Editing a nanobody against archaeal CheY

Target, the archaeal chemotaxis protein CheY: MAKILVVDDSFEDLSAIKQALVKEKHVVTTATNGAQALDVVKATTFDLILLDIKMPTLSGYDLFRLLKEKLNGRTKIVFISIVPKGEVDGSGISGFIQKPFSQKSLADGVKKALGNK

Starting nanobody (VHH): QVQLVESGGGLVQAGGSLRLSCAASESLSSLYAMGWFRQAPGPEREFVATIRTSDGITYYRNSVKGRFTISRDNAKNTVYLQMNNMKPEDTAVYYCAATGKYDGPYGYGYDYWGQGTQVTVSS

Co-folded model of the target and the binder:
């Protein structure tokens, strides 16, 4: 239904997010680091990017800024994070999902970000 | 059901140090994360620090970064919070917290909490 990029350097989290999104009938591409994410968005358009803003090896805010420079206005960016929403700067995002997530909380967060303008 | 037992709270002078411990009734590998929250007078618990159990990566509230260190001992199913250079603003009840793994028997969104331990920083 939607084309979604997931950026997260945790294999366990990336696998869980991908499995949950595939259950919701989305087409999922994954990236484990910023360089891979930037390469992928050059080749393919997405409806939504789920970005782990607190990746330990790369500042997610640096990647977010670079992605915003490269993306068109139709692609939504949602942060997904182990830390609570109050610990992140959410300026310019379309939603927030805290890890770990339930199938319902992930599905609802994605639907909300996609279902509206 | 995961039970969490905190210890190590007490009174400490500003600039001093204190170490909290939290023993879990389950192997840490059966949990997604463990960490610490605190509550000063008021309705909300404030995030302090967490450790992701799969890889040991740590996360901190900005105001404690550089002063507090979270660590773990997998053999003892225990997580520690080393609090250095303490300030009166750190005065709170500190709660150990844990979350279950994705698709585990406890389900996503289930949180487990200790009973809390008082930490008081005198000036």

The site on CheY includes helical Glu12, Asp13, Ala16 and Glu87, the loop residues Lys54 and Pro56, and two further loop stretches, Ile82 to Pro84 and Lys99 to Ser102. Numbering runs sequentially along each chain, without an antibody scheme. All structures and binding effects here are computed and would need confirming by experiment.

Each mutant is made from, and compared with, the best design so far, called the template. Edits are always in the nanobody, and CheY residues are marked as the target's.

Mutant 1. Changing arginine 52 to glycine, in CDR2, gives a much poorer predicted binder. Arg52 forms a salt bridge with target Asp13 and rests against target Ile82. Glycine can supply neither charge nor packing, which probably explains why the mutant has no reliable pose.

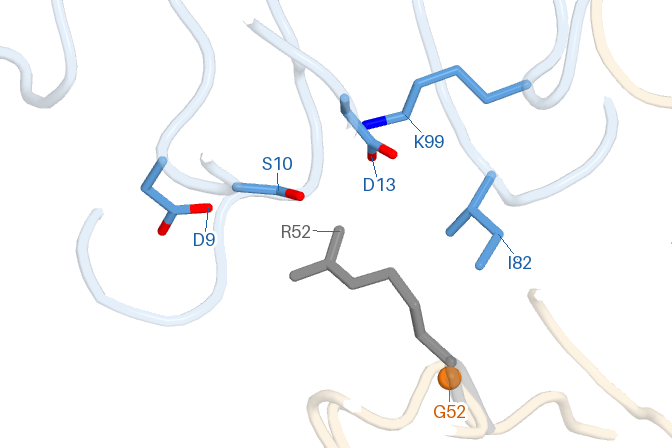
Arginine 52 to glycine, overlaid on the template pose near target Asp13 and Ile82, with the old side chain gray, the new orange and the target blue. In every panel, a dashed line is a polar contact in that particular model; the description keeps to bonds found in a majority of the models.

Mutant 2. With tyrosine 32 to serine, in CDR1, computed binding goes down sharply. Tyr32 hydrogen-bonds to target Asp13 and packs against it and target Ile82, Lys99 and Pro100. Serine keeps a hydroxyl but is presumably too short to span these residues, and the model cannot place the mutant with confidence.

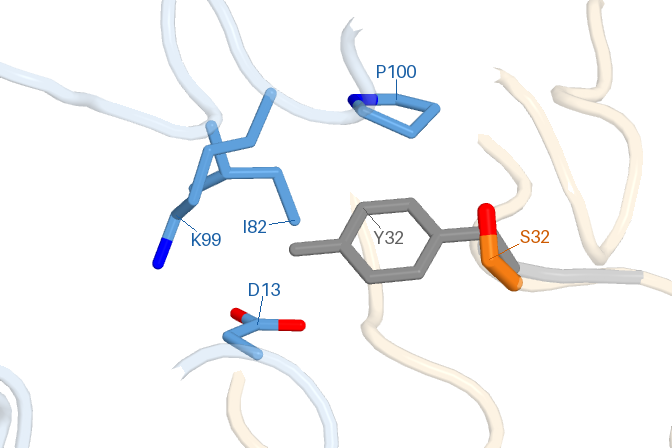
Tyrosine 32 to serine, overlaid on the template pose near target Asp13, Ile82, Lys99 and Pro100.

Mutant 3. Tyrosine 32 to histidine, together with tyrosine 108 to phenylalanine in CDR3, has a strongly negative predicted effect. Histidine shortens the reach toward target Asp13, while phenylalanine removes the hydroxyl from a ring lying on target Pro100, Phe101 and Ser102. The pose is uncertain, and the two effects cannot be separated.

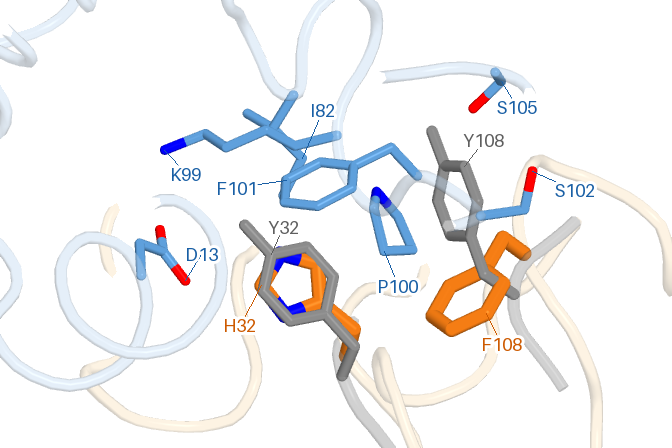
Tyrosine 32 to histidine and tyrosine 108 to phenylalanine, with target Asp13 and Lys99 to Ser102.

Mutant 4. Combining tyrosine 59 to tryptophan in CDR2 with tyrosine 102 to valine in CDR3 makes a far poorer predicted binder. Tyr59 lies against target Lys54, Ile82 and Val83. Tyr102 hydrogen-bonds to target Asp13 and covers target Ala16, Pro100 and Phe101. Either the larger ring or the short, nonpolar valine could account for the lack of a dependable pose.

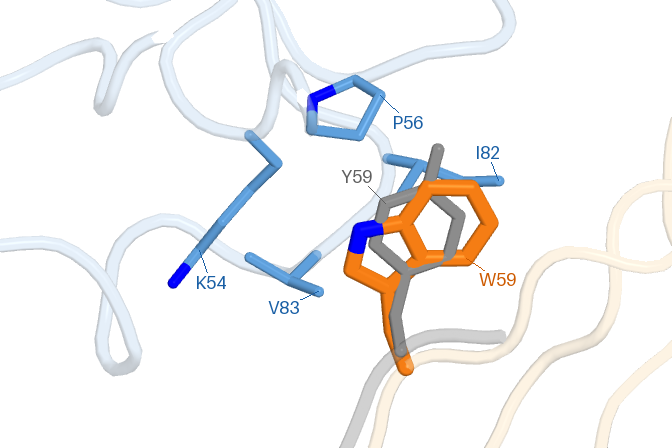
Tyrosine 59 to tryptophan, with target Lys54, Ile82 and Val83.

Mutant 5. Arginine 52 to histidine sends computed binding far down. Histidine is shorter and mostly neutral, so it is unlikely to reproduce the salt bridge to target Asp13. As with glycine, no convincing pose emerges, suggesting that length and positive charge matter here.

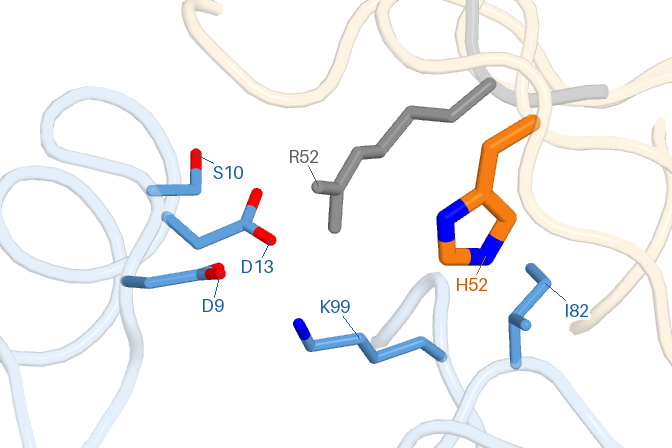
Arginine 52 to histidine, with target Asp9, Asp13 and Ile82.

Mutant 6. For tyrosine 102 to glutamate, the predicted effect is strongly negative. The edit trades a ring and a hydrogen-bond donor for a carboxylate beside target Asp13. Repulsion and lost packing are both plausible causes, though the pose is too uncertain to tell.

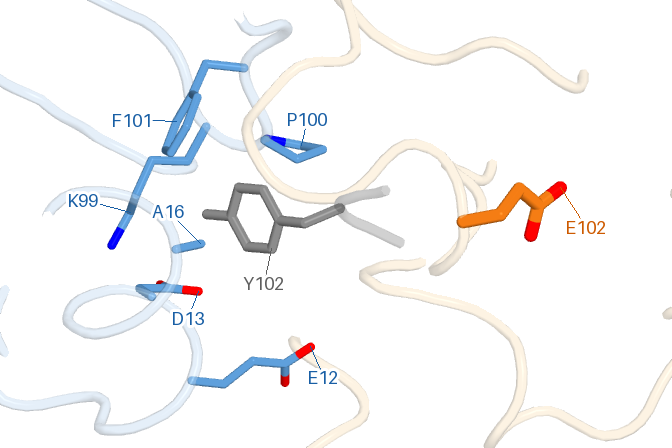
Tyrosine 102 to glutamate, overlaid on the template pose near target Asp13, Ala16, Pro100 and Phe101.

Mutant 7. Threonine 99 to alanine, in CDR3, yields a better predicted binder and is carried into the template. Both side chains touch target Pro100, while nanobody Tyr108 loses its contact with that proline. A small nonpolar group may sit more comfortably against the proline ring, but the contacts do not explain the gain.

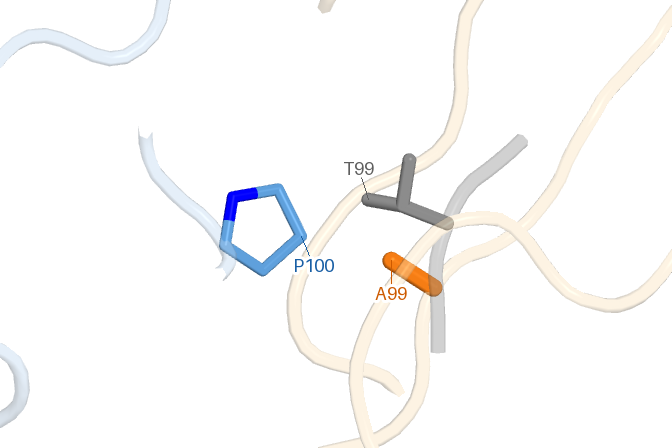
Threonine 99 to alanine, with target Pro100.

Mutant 8. With isoleucine 57 to tryptophan in CDR2 and alanine 99 to methionine, computed binding goes down steeply. Ile57 touches target Pro56, whereas Trp57 lies on target Lys54, Ile82 and Val83. Met99 reaches target Ile82 as well as Pro100. The nanobody shifts, its Phe47, Thr50 and Tyr59 each lose packing, and its Arg52 approaches the like-charged target Lys54. The added bulk appears to disturb the existing fit despite making new contacts.

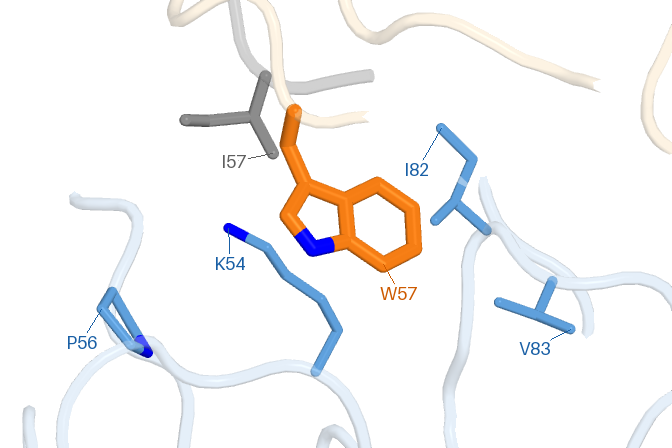
Isoleucine 57 to tryptophan, with target Lys54, Pro56, Ile82 and Val83.

Mutant 9. Tyrosine 106 to lysine and tyrosine 108 to serine, both in CDR3, have a positive predicted effect, and both join the template. Position 106 makes no lasting target contact before or after. Ser108 only grazes the surface where the tyrosine packed on target Phe101 and Ser102. However, nanobody Gly109 gains a backbone-to-backbone hydrogen bond with target Pro100, and framework Phe37 now meets target Pro84. The loop may settle closer to the target, though neither edit can be credited alone.

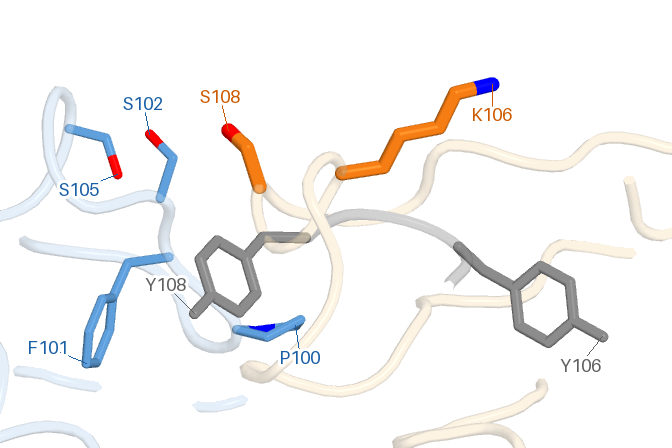
Tyrosine 106 to lysine and tyrosine 108 to serine, with the old nanobody overlaid on the new pose near target Pro100 to Ser102.

Mutant 10. Pairing tyrosine 102 to glutamate with serine 108 to methionine produces a much poorer predicted binder. Neither new side chain keeps steady contact with the target. The pose moves, breaking the Gly109 backbone bond and a salt bridge from nanobody Lys101 to target Glu12. Given mutant 6, the glutamate could be enough to explain this.

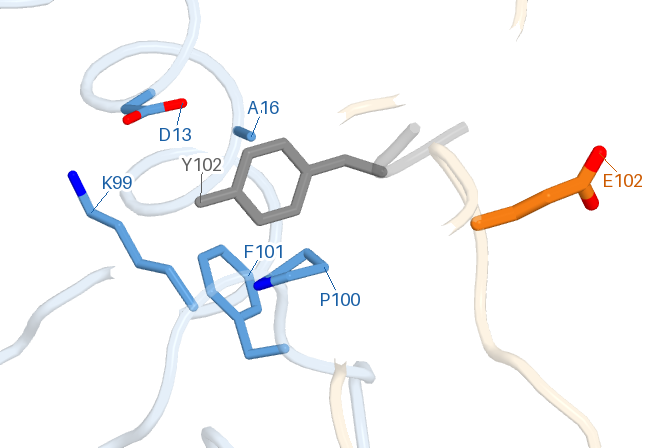
Tyrosine 102 to glutamate, with target Asp13, Ala16, Pro100 and Phe101.

Mutant 11. Computed binding goes down greatly with tyrosine 59 to serine. Serine merely brushes target Lys54, Ile82 and Val83, and nanobody Phe37 loses target Pro84. New contact between Ser108 and target Phe101 does not compensate. The nonpolar patch, which includes the lysine's carbon chain, seems to need more cover than serine offers.

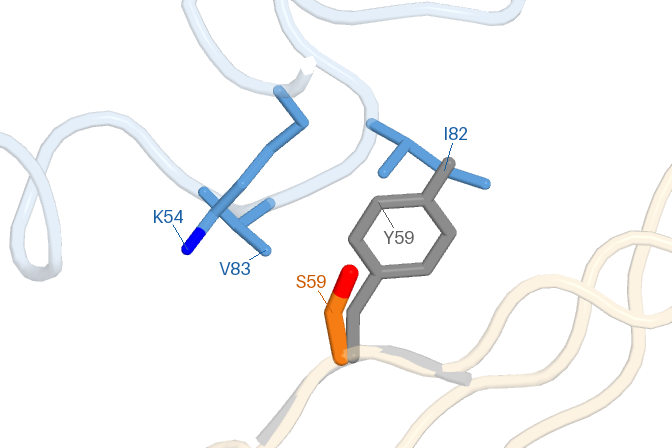
Tyrosine 59 to serine, with target Lys54, Ile82 and Val83.

Mutant 12. The predicted effect of glycine 107 to proline with tyrosine 110 to threonine, both in CDR3, is strongly negative. Gly107 makes a backbone hydrogen bond with target Ser102, while Tyr110 only skims target Ile82 and Gln98. Proline lacks an amide hydrogen and restricts the backbone, making it the likelier cause, but it is not tested alone and the pose is unresolved.

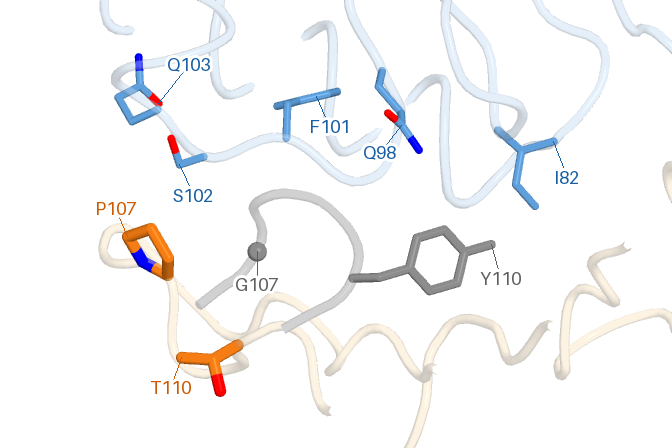
Glycine 107 to proline and tyrosine 110 to threonine, overlaid on the template pose near target Ile82, Gln98 and Ser102.

Mutant 13. Tyrosine 102 to proline plus tyrosine 110 to asparagine is a far poorer predicted binder. No trustworthy pose is found. Proline cannot donate the hydrogen bond to target Asp13 and may bend the loop, which probably outweighs altering the light contact at 110.

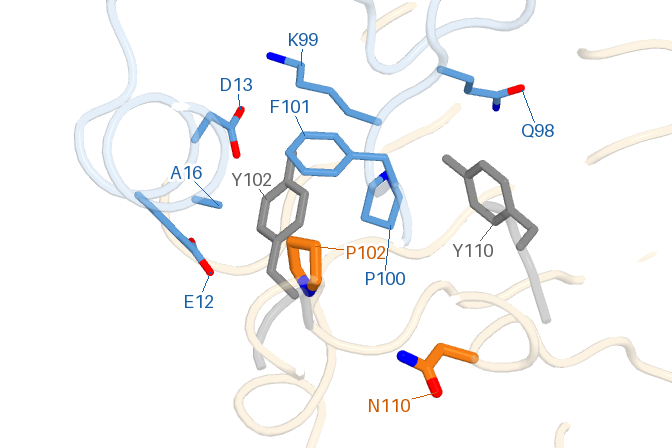
Tyrosine 102 to proline and tyrosine 110 to asparagine, overlaid on the template pose near target Asp13, Gln98 and Pro100.

Mutant 14. With tyrosine 110 to methionine and aspartate 111 to histidine, in CDR3, computed binding goes up, and the template takes both edits. Met110 gives up the faint contact with target Ile82 and Gln98. His111 just reaches target Pro100, where the aspartate had no steady contact. Removing a negative charge might help against a partly acidic site, but these small contact changes leave the gain unexplained.

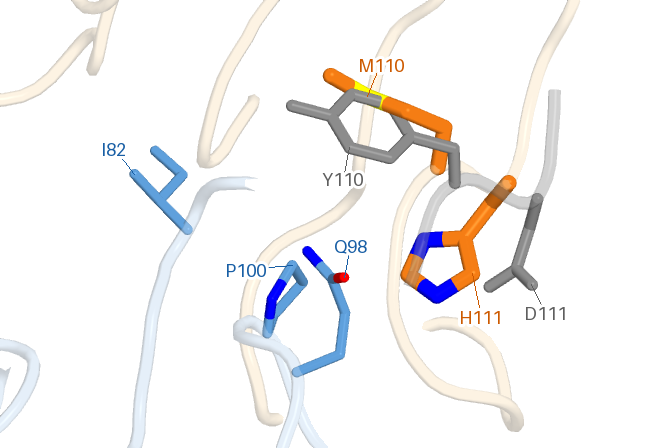
Tyrosine 110 to methionine and aspartate 111 to histidine, with target Ile82, Gln98 and Pro100.

Mutant 15. Tyrosine 59 to leucine has a large negative predicted effect. Leucine still touches target Lys54, Ile82 and Val83, but the pose shifts. Being hydrophobic is apparently not enough, perhaps because a branched chain fits this surface less well than a flat ring.

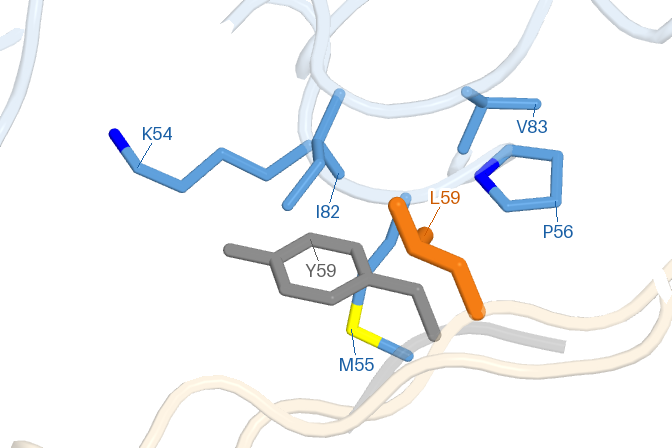
Tyrosine 59 to leucine, with target Lys54, Ile82 and Val83.

Mutant 16. Tyrosine 59 to phenylalanine leaves computed binding essentially unchanged, and the template keeps tyrosine. Phenylalanine preserves the packing on target Lys54, Ile82 and Val83. Set beside serine and leucine, this suggests that the ring does the work and the hydroxyl is dispensable.

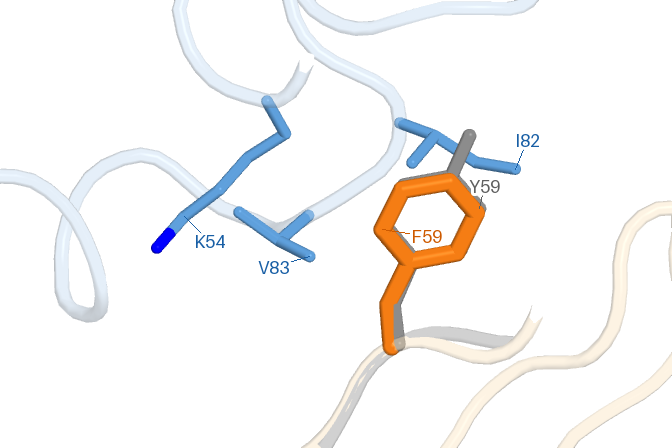
Tyrosine 59 to phenylalanine, with target Lys54, Ile82 and Val83.

Mutant 17. Tyrosine 59 to valine with tyrosine 102 to serine gives a much poorer predicted binder. The pair removes the rings covering target Ile82 and Val83 on one side and target Ala16, Pro100 and Phe101 on the other. The mutant cannot be placed reliably, and either loss might suffice.

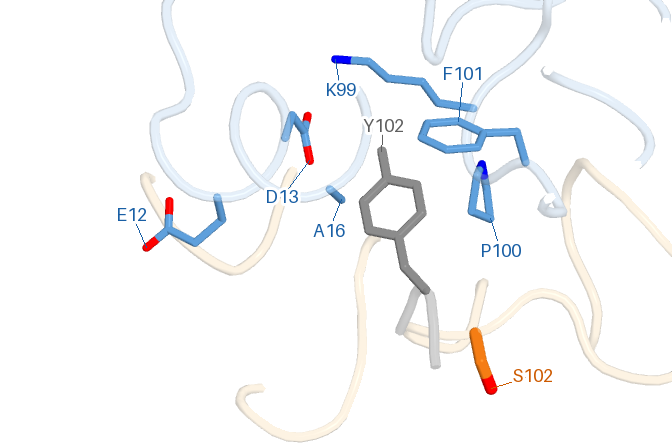
Tyrosine 102 to serine, with target Asp13, Ala16, Pro100 and Phe101.

Mutant 18. For glycine 109 to glutamate, in CDR3, the predicted effect is negative. Glu109 packs against target Phe101 and Ser102, but the backbone hydrogen bond to target Pro100 disappears. A side chain here may prevent the close approach or backbone shape that glycine allows.

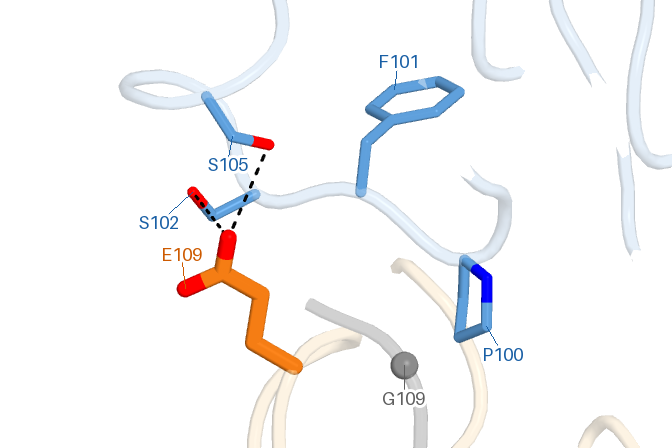
Glycine 109 to glutamate, with the old nanobody overlaid on the new pose near target Pro100 to Ser102.

Mutant 19. Tyrosine 32 to serine with glycine 109 to phenylalanine drives computed binding far down. The model gives no credible pose. Serine alone was very damaging in mutant 2, so the effect of a bulky ring where Gly109 bonds to target Pro100 remains unknown.

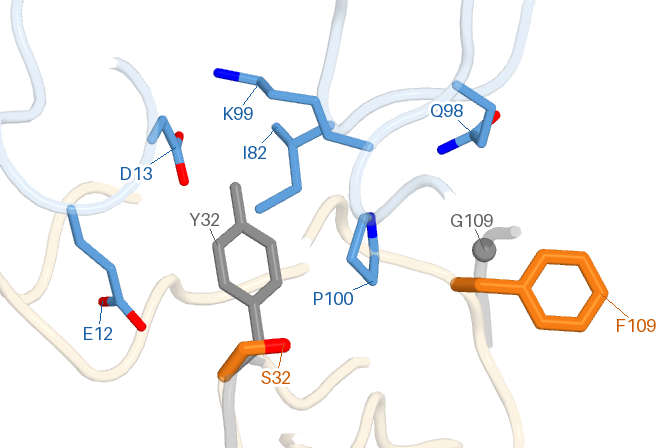
Tyrosine 32 to serine and glycine 109 to phenylalanine, overlaid on the template pose near target Asp13, Ile82 and Pro100.

The best design overall is mutant 14, a far better predicted binder than the start, with a confidently modelled interface. It carries Ala99, Lys106, Ser108, Met110 and His111, all in CDR3.

Final sequence: QVQLVESGGGLVQAGGSLRLSCAASESLSSLYAMGWFRQAPGPEREFVATIRTSDGITYYRNSVKGRFTISRDNAKNTVYLQMNNMKPEDTAVYYCAAAGKYDGPKGSGMHYWGQGTQVTVSS

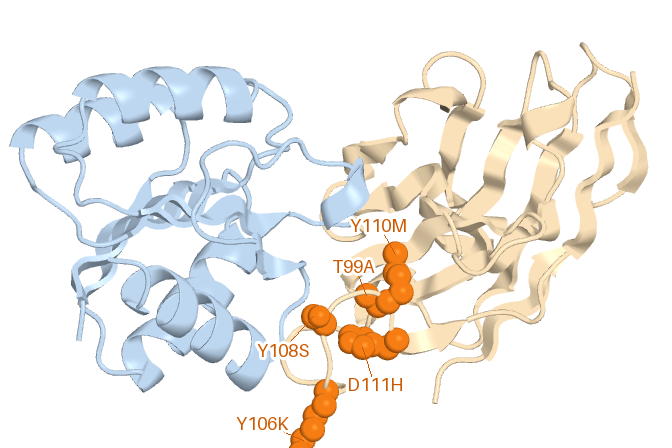
The final complex, with the target pale blue, the nanobody pale orange and side chains that differ from the start as orange spheres.

Against this target, the predictions favor surrounding its Asp13 with a long positive side chain and aromatic hydrogen-bond donors. Nanobody Arg52 supplies the charge, also pairing with target Asp9 in the final model, while Tyr32 and Tyr102 donate hydrogen bonds and pack around target Pro100. Position 59 needs a flat ring, tyrosine or phenylalanine, over target Lys54, Ile82 and Val83. Nanobody Lys101 and Arg61 add salt bridges to target Glu12 and Glu87, and Phe47 covers target Val83 and Pro84, though none of these is tested by an edit.

Along the target's Pro100 to Ser102 stretch, the predictions favor small residues: alanine at 99, glycine at 109 and, on evidence from paired edits only, glycine at 107 and serine at 108. They argue against shortening the side chains that reach target Asp13, placing an acid beside it, adding bulk at 57 and 99 together, or trading a backbone hydrogen bond for more side-chain contact.